Researcher: The target is an IraD/Gp25-like domain-containing protein from Novispirillaceae: MAGMDASTGLLLGGVAHIRQSVTDILMTPLGSLLWRPDYGSLIPGALDRPMTPDFVSWVAHEAAIRLRRWEDRWTLRRSVPLVSRQGQLVLTLEGTLTDTGQLYVFDVQVKA

The starting nanobody, numbered sequentially along its chain, is: EVQLVESGGGLVQAGGSLRLSCVASGIDLSNNGLAWYRQPPGNERDWVATIVDDFTVYADSVKGRFTVSRDNAKNTLYLQMNSLEPEDTATYYCWDYDNDIWGQGTLVTVSS

This is the structural model for those sequences.
Amino acid sequence: MAGMDASTGLLLGGVAHIRQSVTDILMTPLGSLLWRPDYGSLIPGALDRPMTPDFVSWVAHEAAIRLRRWEDRWTLRRSVPLVSRQGQLVLTLEGTLTDTGQLYVFDVQVKA
Amino acid sequence: EVQLVESGGGLVQAGGSLRLSCVASGIDLSNNGLAWYRQPPGNERDWVATIVDDFTVYADSVKGRFTVSRDNAKNTLYLQMNSLEPEDTATYYCWDYDNDIWGQGTLVTVSS
């Protein structure tokens, strides 16, 4: 069953799809999709604001509420913002896969 | 009829405490993502605090002074506000972002 090492391939494919979905949700400006104006987040429209601790915490809030609405295959349990010296903002998103309960962690760069 | 009703606002002197409640009818809050916002006199509604399951996050301006919690048996979201300052004067709103429902607000006035 070499072509059916599907448990690893399926899991990797499923996780890759979830990663893409999470990134799309956070980086799609709310209201930009005419057929789904409630899809996305307020994060892209807010990136001109100063990188204060209050803004960084708000980004974690916004990510949590938008991911809960649109991605049900993976449940966010913790988000950890990281701000670089160059002003980049990355969210480390820790959560569990709904189908397996396994912890899966990935990063989304929300500000370059 | 689906409603969120905030209560517990009022006039309080600086340094005092208040506990706001948000009671839901027509919907069950127990598994929903919930948040508090406030609108100071002067117009913009600002995010205050969020609770999703056990995940909580606070605006930096209220961190350490405010605590969000919920009581699923009473279908109620709470905001405990300690060490109040005149800058906390605002109308406070609860939001169920899974259903996109806002309460009518409760006014908090903090005098010096």

Modeller: Every structure and binding outcome here is a computational prediction, and none comes from an assay.

Researcher: What does T50F+F55M do in the binder's CDR2?

Modeller: It is predicted to weaken binding. Originally, T50 hydrogen-bonds to target H61, while F55 rests against target A64 and R78. The mutant cannot be placed reliably. Phenylalanine lacks threonine's hydroxyl and methionine lacks an aromatic ring, so either change could be responsible.

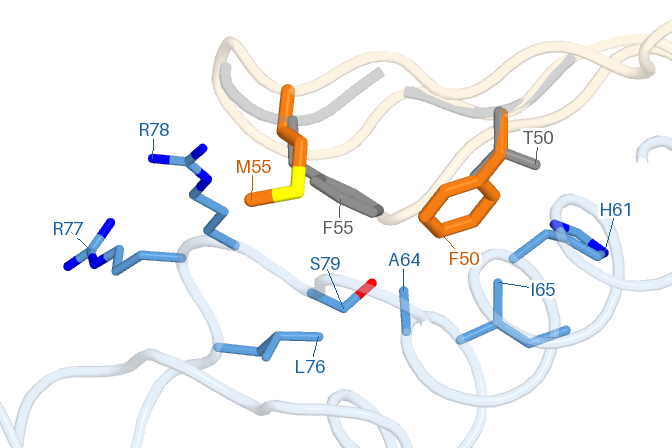
T50F+F55M laid onto the earlier pose near target H61, A64 and R78, with old side chains gray, new ones orange and target residues blue. The close-ups each come from a single predicted structure, whose polar contacts are dashed; some don't hold up in repeat predictions, and the text doesn't count them.

Researcher: And N31R, in CDR1?

Modeller: That is a predicted loss. Binder N31 makes a backbone hydrogen bond to target R68, and the mutant has no dependable pose. Arginine may bring an unfavorable positive charge close to R68.

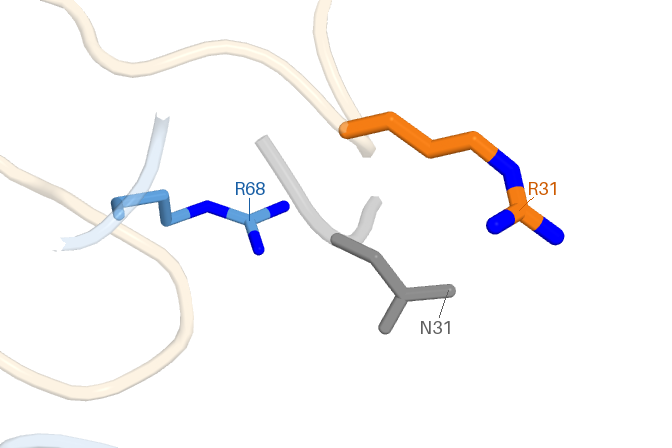
N31R beside target R68.

Researcher: What about Y58W, in CDR2?

Modeller: It is predicted to strengthen binding greatly and becomes the running best. Both rings only graze target S57. Elsewhere, binder S61 gains a hydrogen bond to target D54, while binder F55 loses its packing against target A64 and R78. The effect may be indirect, as these contacts do not explain its size.

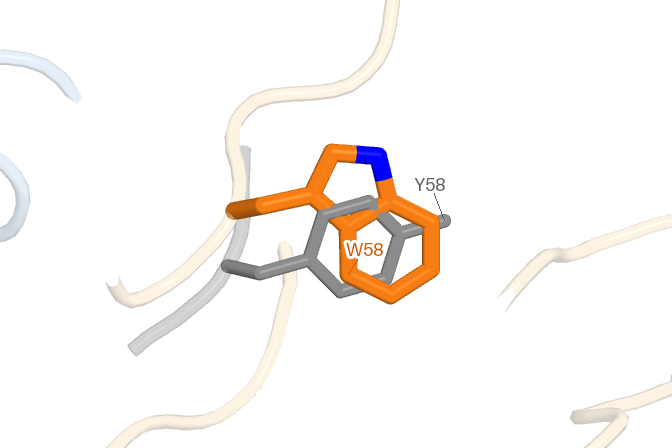
Y58W, with no target residue close enough to draw.

Researcher: How does L34T fare on that background?

Modeller: It gives a poorer predicted binder and is dropped. Neither residue at this CDR1 position keeps a steady contact with the target. A smaller, polar side chain might alter the nanobody's own packing, but the interface offers no explanation.

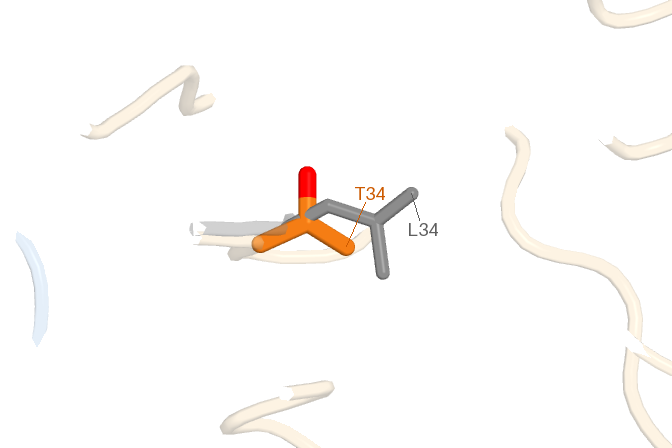
L34T, with no target residue within drawing range.

Researcher: What happens with W58E+D100N?

Modeller: The pair brings a predicted gain and is carried forward. Binder position 58 still just brushes target S57, and position 100, in CDR3, has no stable contact before or after. Binder T50, V52 and F55 gain packing against target I65, R68 and A64, respectively. Binder D53 loses a salt bridge to target R68, and binder F55 and W95 stop packing against target R77 and I65. Closer packing along the target's helical surface may outweigh those losses, though neither mutation can be credited alone.

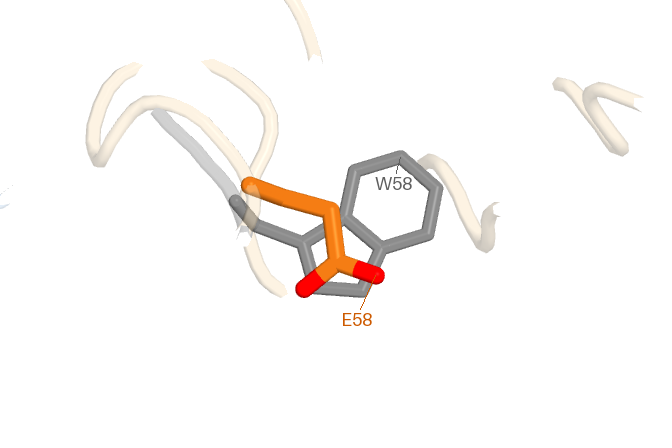
W58E, with no target residue near enough to show.

Researcher: And G33S+L34T, both in CDR1?

Modeller: This is a better predicted binder and the new running best. Binder S33 lightly touches target I65 and R68, where glycine reached only I65, and T34 gives up leucine's faint contact with I65. Binder D53 recovers its salt bridge to target R68 as binder D98 loses its own. Binder W95 returns to target I65, and binder D60 adds a backbone hydrogen bond to target S57. Since L34T alone was unfavorable earlier, serine or the combination may be what helps, but the background has changed too.

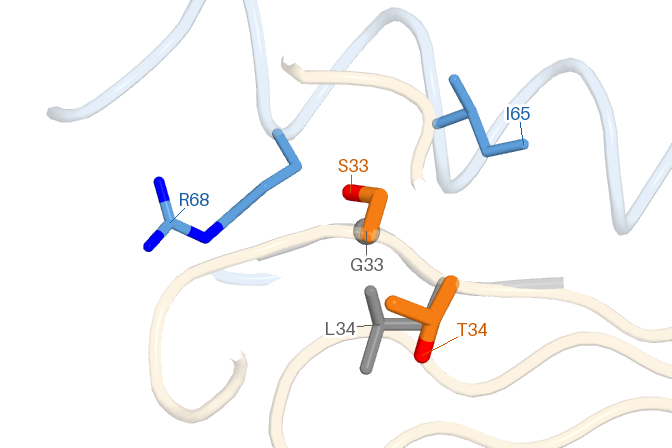
G33S+L34T near target I65 and R68.

Researcher: What does F55W+Y97D do across CDR2 and CDR3?

Modeller: It is predicted to weaken binding sharply. Binder F55 lies against target A64 and the strand residues L76, R78 and S79. Tryptophan loses L76 but reaches target A60 and R77, hydrogen-bonding to the latter's backbone. Binder Y97 packs against target I65 and R69 and hydrogen-bonds to R66, whereas aspartate keeps I65 and forms a salt bridge with R69. Binder D98 regains its salt bridge, but binder V52, V57 and D60 lose contacts. The new charge pairs apparently cannot make up for the disturbed fit.

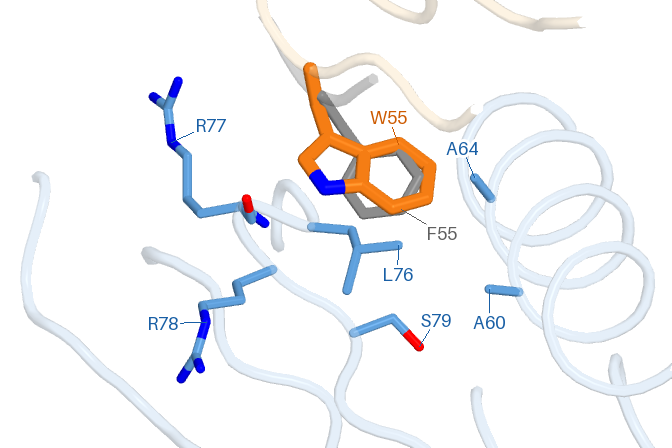
F55W among target A60, A64 and L76 through S79.

Researcher: How about N31D+S33T?

Modeller: The result is a predicted loss. Binder D31 keeps the backbone hydrogen bond to target R68, and T33 presses on target I65, which serine only skimmed. However, binder T50 and V52 lose I65, and binder V57 loses target A60. Threonine's extra methyl group may displace these neighbors.

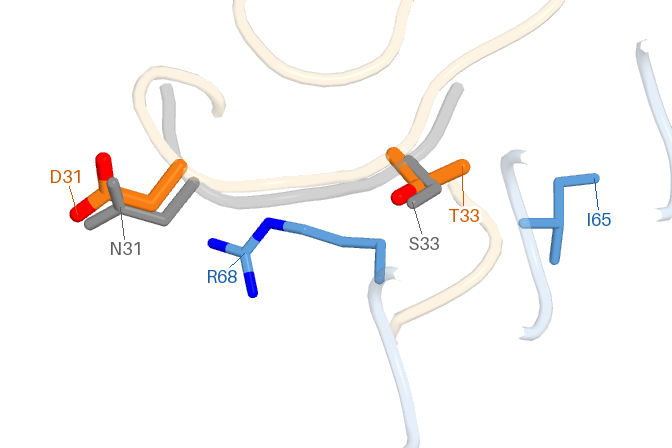
N31D+S33T beside target I65 and R68.

Researcher: And D54Y+Y97S?

Modeller: That mutant is a much poorer predicted binder, with no convincing pose. Tyrosine cannot reproduce binder D54's salt bridge to target R77, and serine is probably too short to span target I65, R66 and R69 as Y97 does. Their shares of the loss cannot be separated.

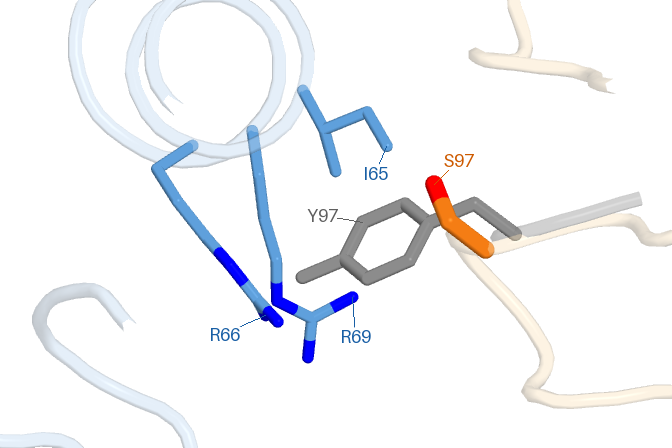
Y97S near target I65, R66 and R69.

Researcher: What if the binder's charge is reversed with E58R?

Modeller: There is a large predicted loss. Glutamate has only a glancing contact with target S57, and the arginine mutant's placement is uncertain, so contacts do not explain it. With tyrosine, tryptophan and glutamate all accommodated, positive charge may be the difficulty.

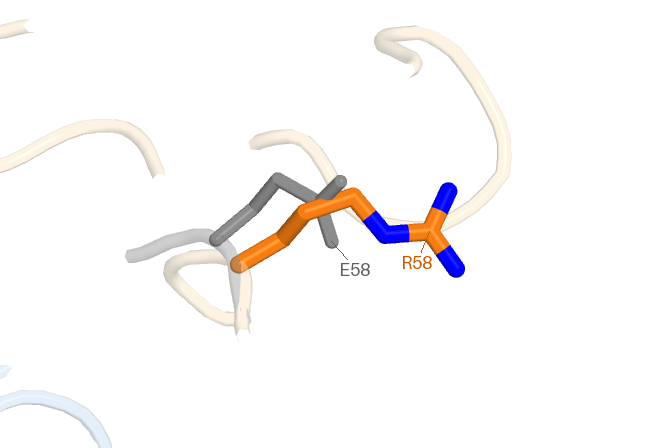
E58R, with no target residue close enough to appear.

Researcher: What does S33T do alone?

Modeller: It is predicted to weaken binding greatly. Again binder T33 settles against target I65, while binder T50 and V52 lose I65 and V57 loses target A60. This ties the rearrangement to threonine and suggests that N31D softened the damage earlier. Adding a contact can cost more than it brings.

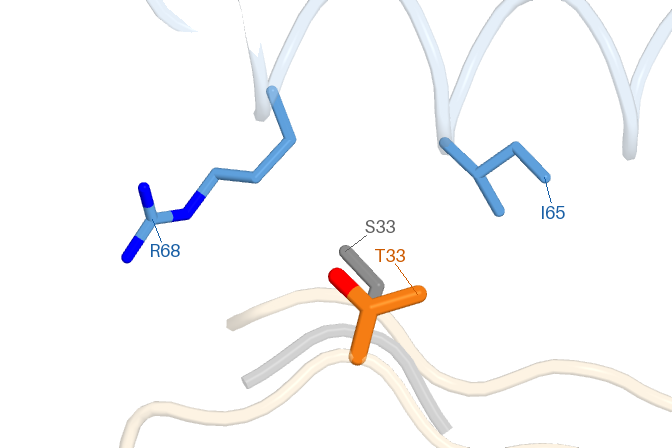
S33T beside target I65 and R68.

Researcher: How does N31P+V52A compare with the running best?

Modeller: Predicted binding is far weaker, and no reliable arrangement emerges. Binder V52 nestles against target A64, I65 and R68, and alanine would fill less of that space. Proline may also distort the binder backbone that hydrogen-bonds to R68.

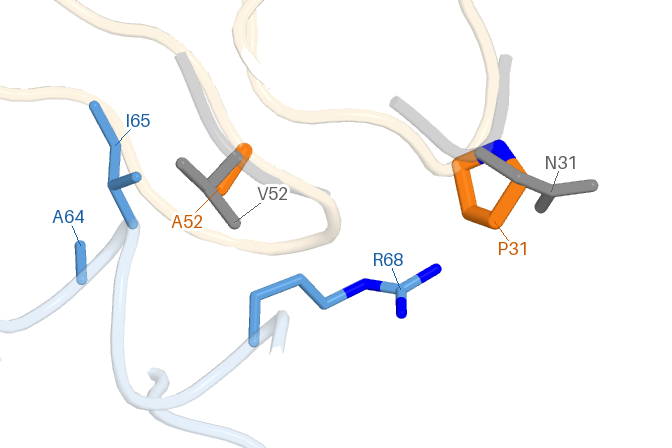
N31P+V52A laid onto the earlier pose, with target A64, I65 and R68.

Researcher: And T50R+V52A?

Modeller: This too is a large predicted loss, without a trustworthy pose. Compact binder T50 hydrogen-bonds to target H61 and packs against H61 and I65. A long, charged arginine probably fits poorly there, while V52A trims the adjoining nonpolar surface.

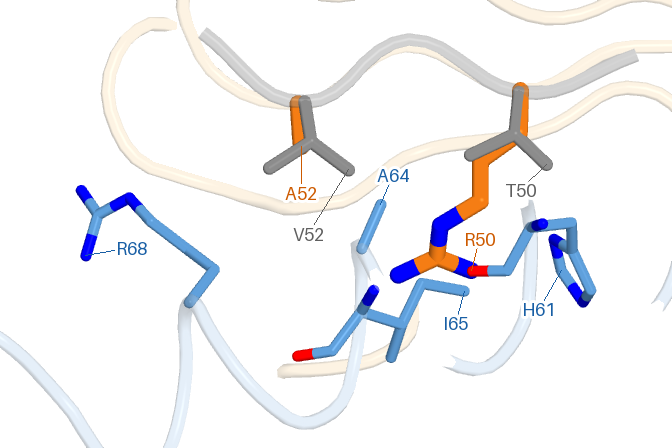
T50R+V52A laid onto the earlier pose, with target H61, A64, I65 and R68.

Researcher: What about F55D?

Modeller: It is predicted to weaken binding severely. The binder loses the ring that lies between target A64 and the L76, R78 and S79 strand, and its position becomes uncertain. Despite the nearby target arginines, this spot seems to need a broad packing surface more than a negative charge.

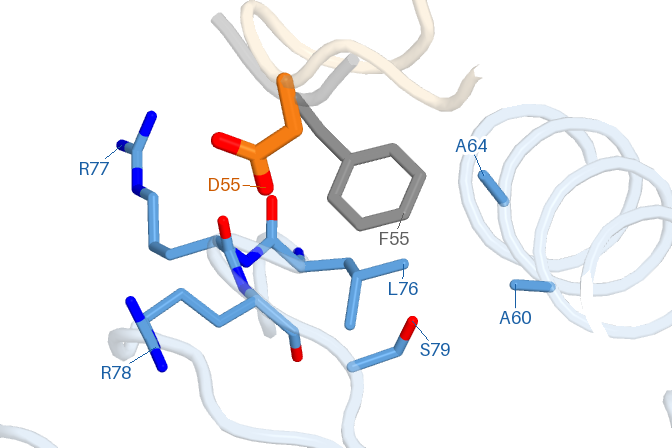
F55D laid onto the earlier pose, with target A60, A64 and L76 through S79.

Researcher: What comes of S33Y+V52K?

Modeller: It makes a far poorer predicted binder, with no well-defined pose. Both binder positions face target I65 and R68. Tyrosine may crowd a place where even threonine is unfavorable, and lysine would put positive charge beside R68 in place of valine's nonpolar packing.

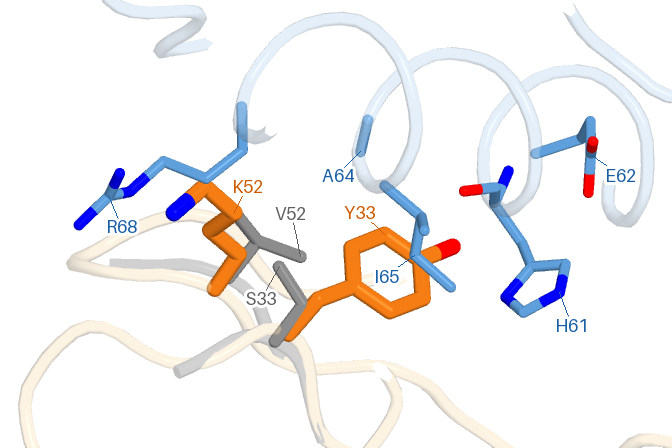
S33Y+V52K laid onto the earlier pose, with target H61, E62, A64, I65 and R68.

Researcher: And W95M, in CDR3?

Modeller: Predicted binding is about unchanged, so the running best stays. Methionine does not keep tryptophan's contact with target I65, and binder V52 loses I65 too. Binder Y97 trades target R66 and R69 for packing against H61, which may compensate.

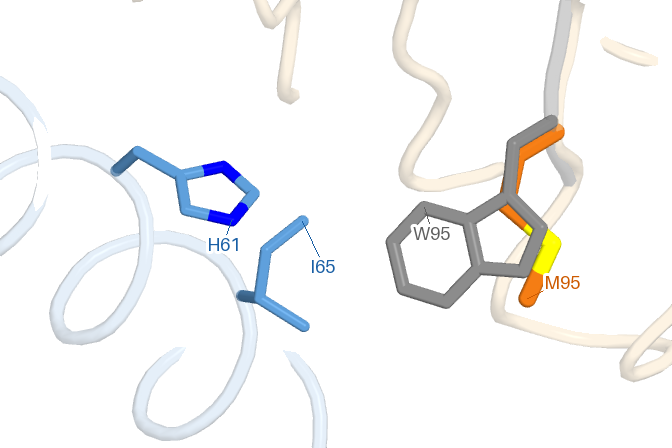
W95M near target H61 and I65.

Researcher: How does N31D+S33D fare?

Modeller: It gives a large predicted loss. Binder N31 and S33 sit by target R68, yet two acids there yield no credible pose. Aspartate at 33 might be costly to bury beside nonpolar target I65, or the acids might repel each other.

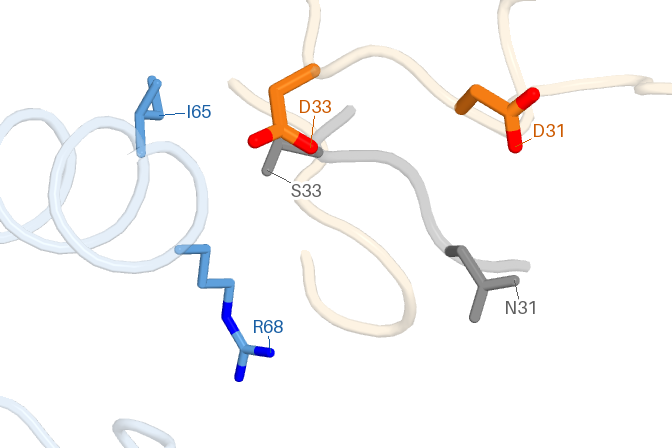
N31D+S33D beside target I65 and R68.

Researcher: What does Y97P do?

Modeller: It is predicted to weaken binding. Proline keeps target I65 but loses tyrosine's packing against R69 and hydrogen bond to R66. Binder D98 gains a salt bridge and backbone hydrogen bond to target R69, while binder V57 and D60 let go of target A60 and S57. The new polar contacts seem insufficient to replace the ring's reach.

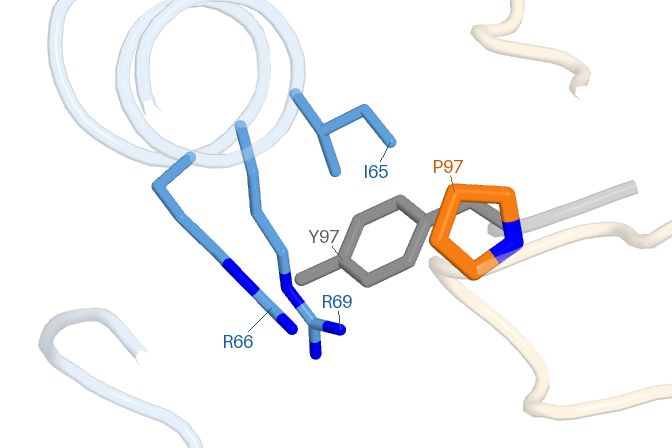
Y97P near target I65, R66 and R69.

Researcher: And Y97V?

Modeller: That is also a predicted loss. Valine retains target I65 but reaches neither R66 nor R69, and binder T50 and V57 lose target I65 and A60. A small hydrophobic group appears to do only part of tyrosine's job.

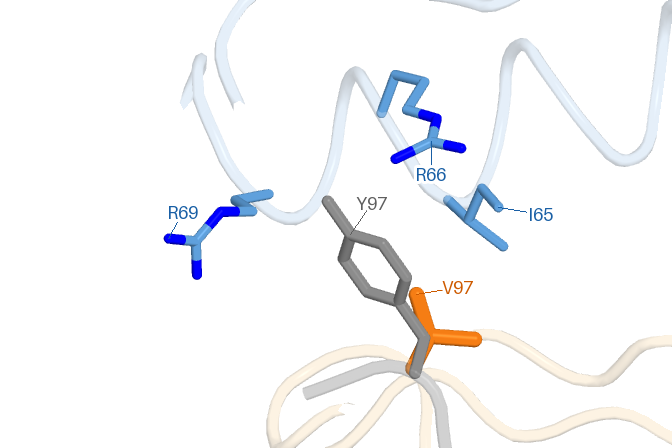
Y97V near target I65, R66 and R69.

Researcher: Which design is best overall?

Modeller: The one carrying G33S+L34T+Y58E+D100N, a far better predicted binder than the start, with a confidently modelled interface: EVQLVESGGGLVQAGGSLRLSCVASGIDLSNNSTAWYRQPPGNERDWVATIVDDFTVEADSVKGRFTVSRDNAKNTLYLQMNSLEPEDTATYYCWDYDNNIWGQGTLVTVSS

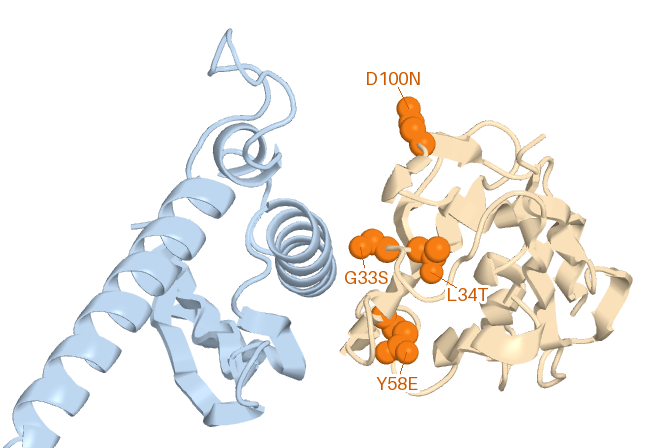
The whole final complex, with the target pale blue, the binder pale orange and side chains that differ from the start as orange spheres.

Researcher: What does this target want from a binder?

Modeller: The predictions favor close packing on the target's helical surface around H61, A64 and I65, supplied by the binder's aromatic W47 and compact T50, V52 and V57. They favor phenylalanine at binder 55 against the target strand, and tyrosine at 97 for both packing and hydrogen bonding. W95 appears more replaceable.

Around that core, binder D53 and D54 pair with target R68 and R77, binder N31 makes a backbone hydrogen bond to R68, and binder D60 and S61 hold target D54. Serine at binder 33 and glutamate at 58 suit the model, though each arrived with another mutation.

The predictions argue against anything larger than serine at binder 33, arginine at 31 or 58, and replacing the rings at 55 or 97 with small or acidic side chains. Changes at 50 and 52 also look unfavorable, although that evidence comes only from double mutants.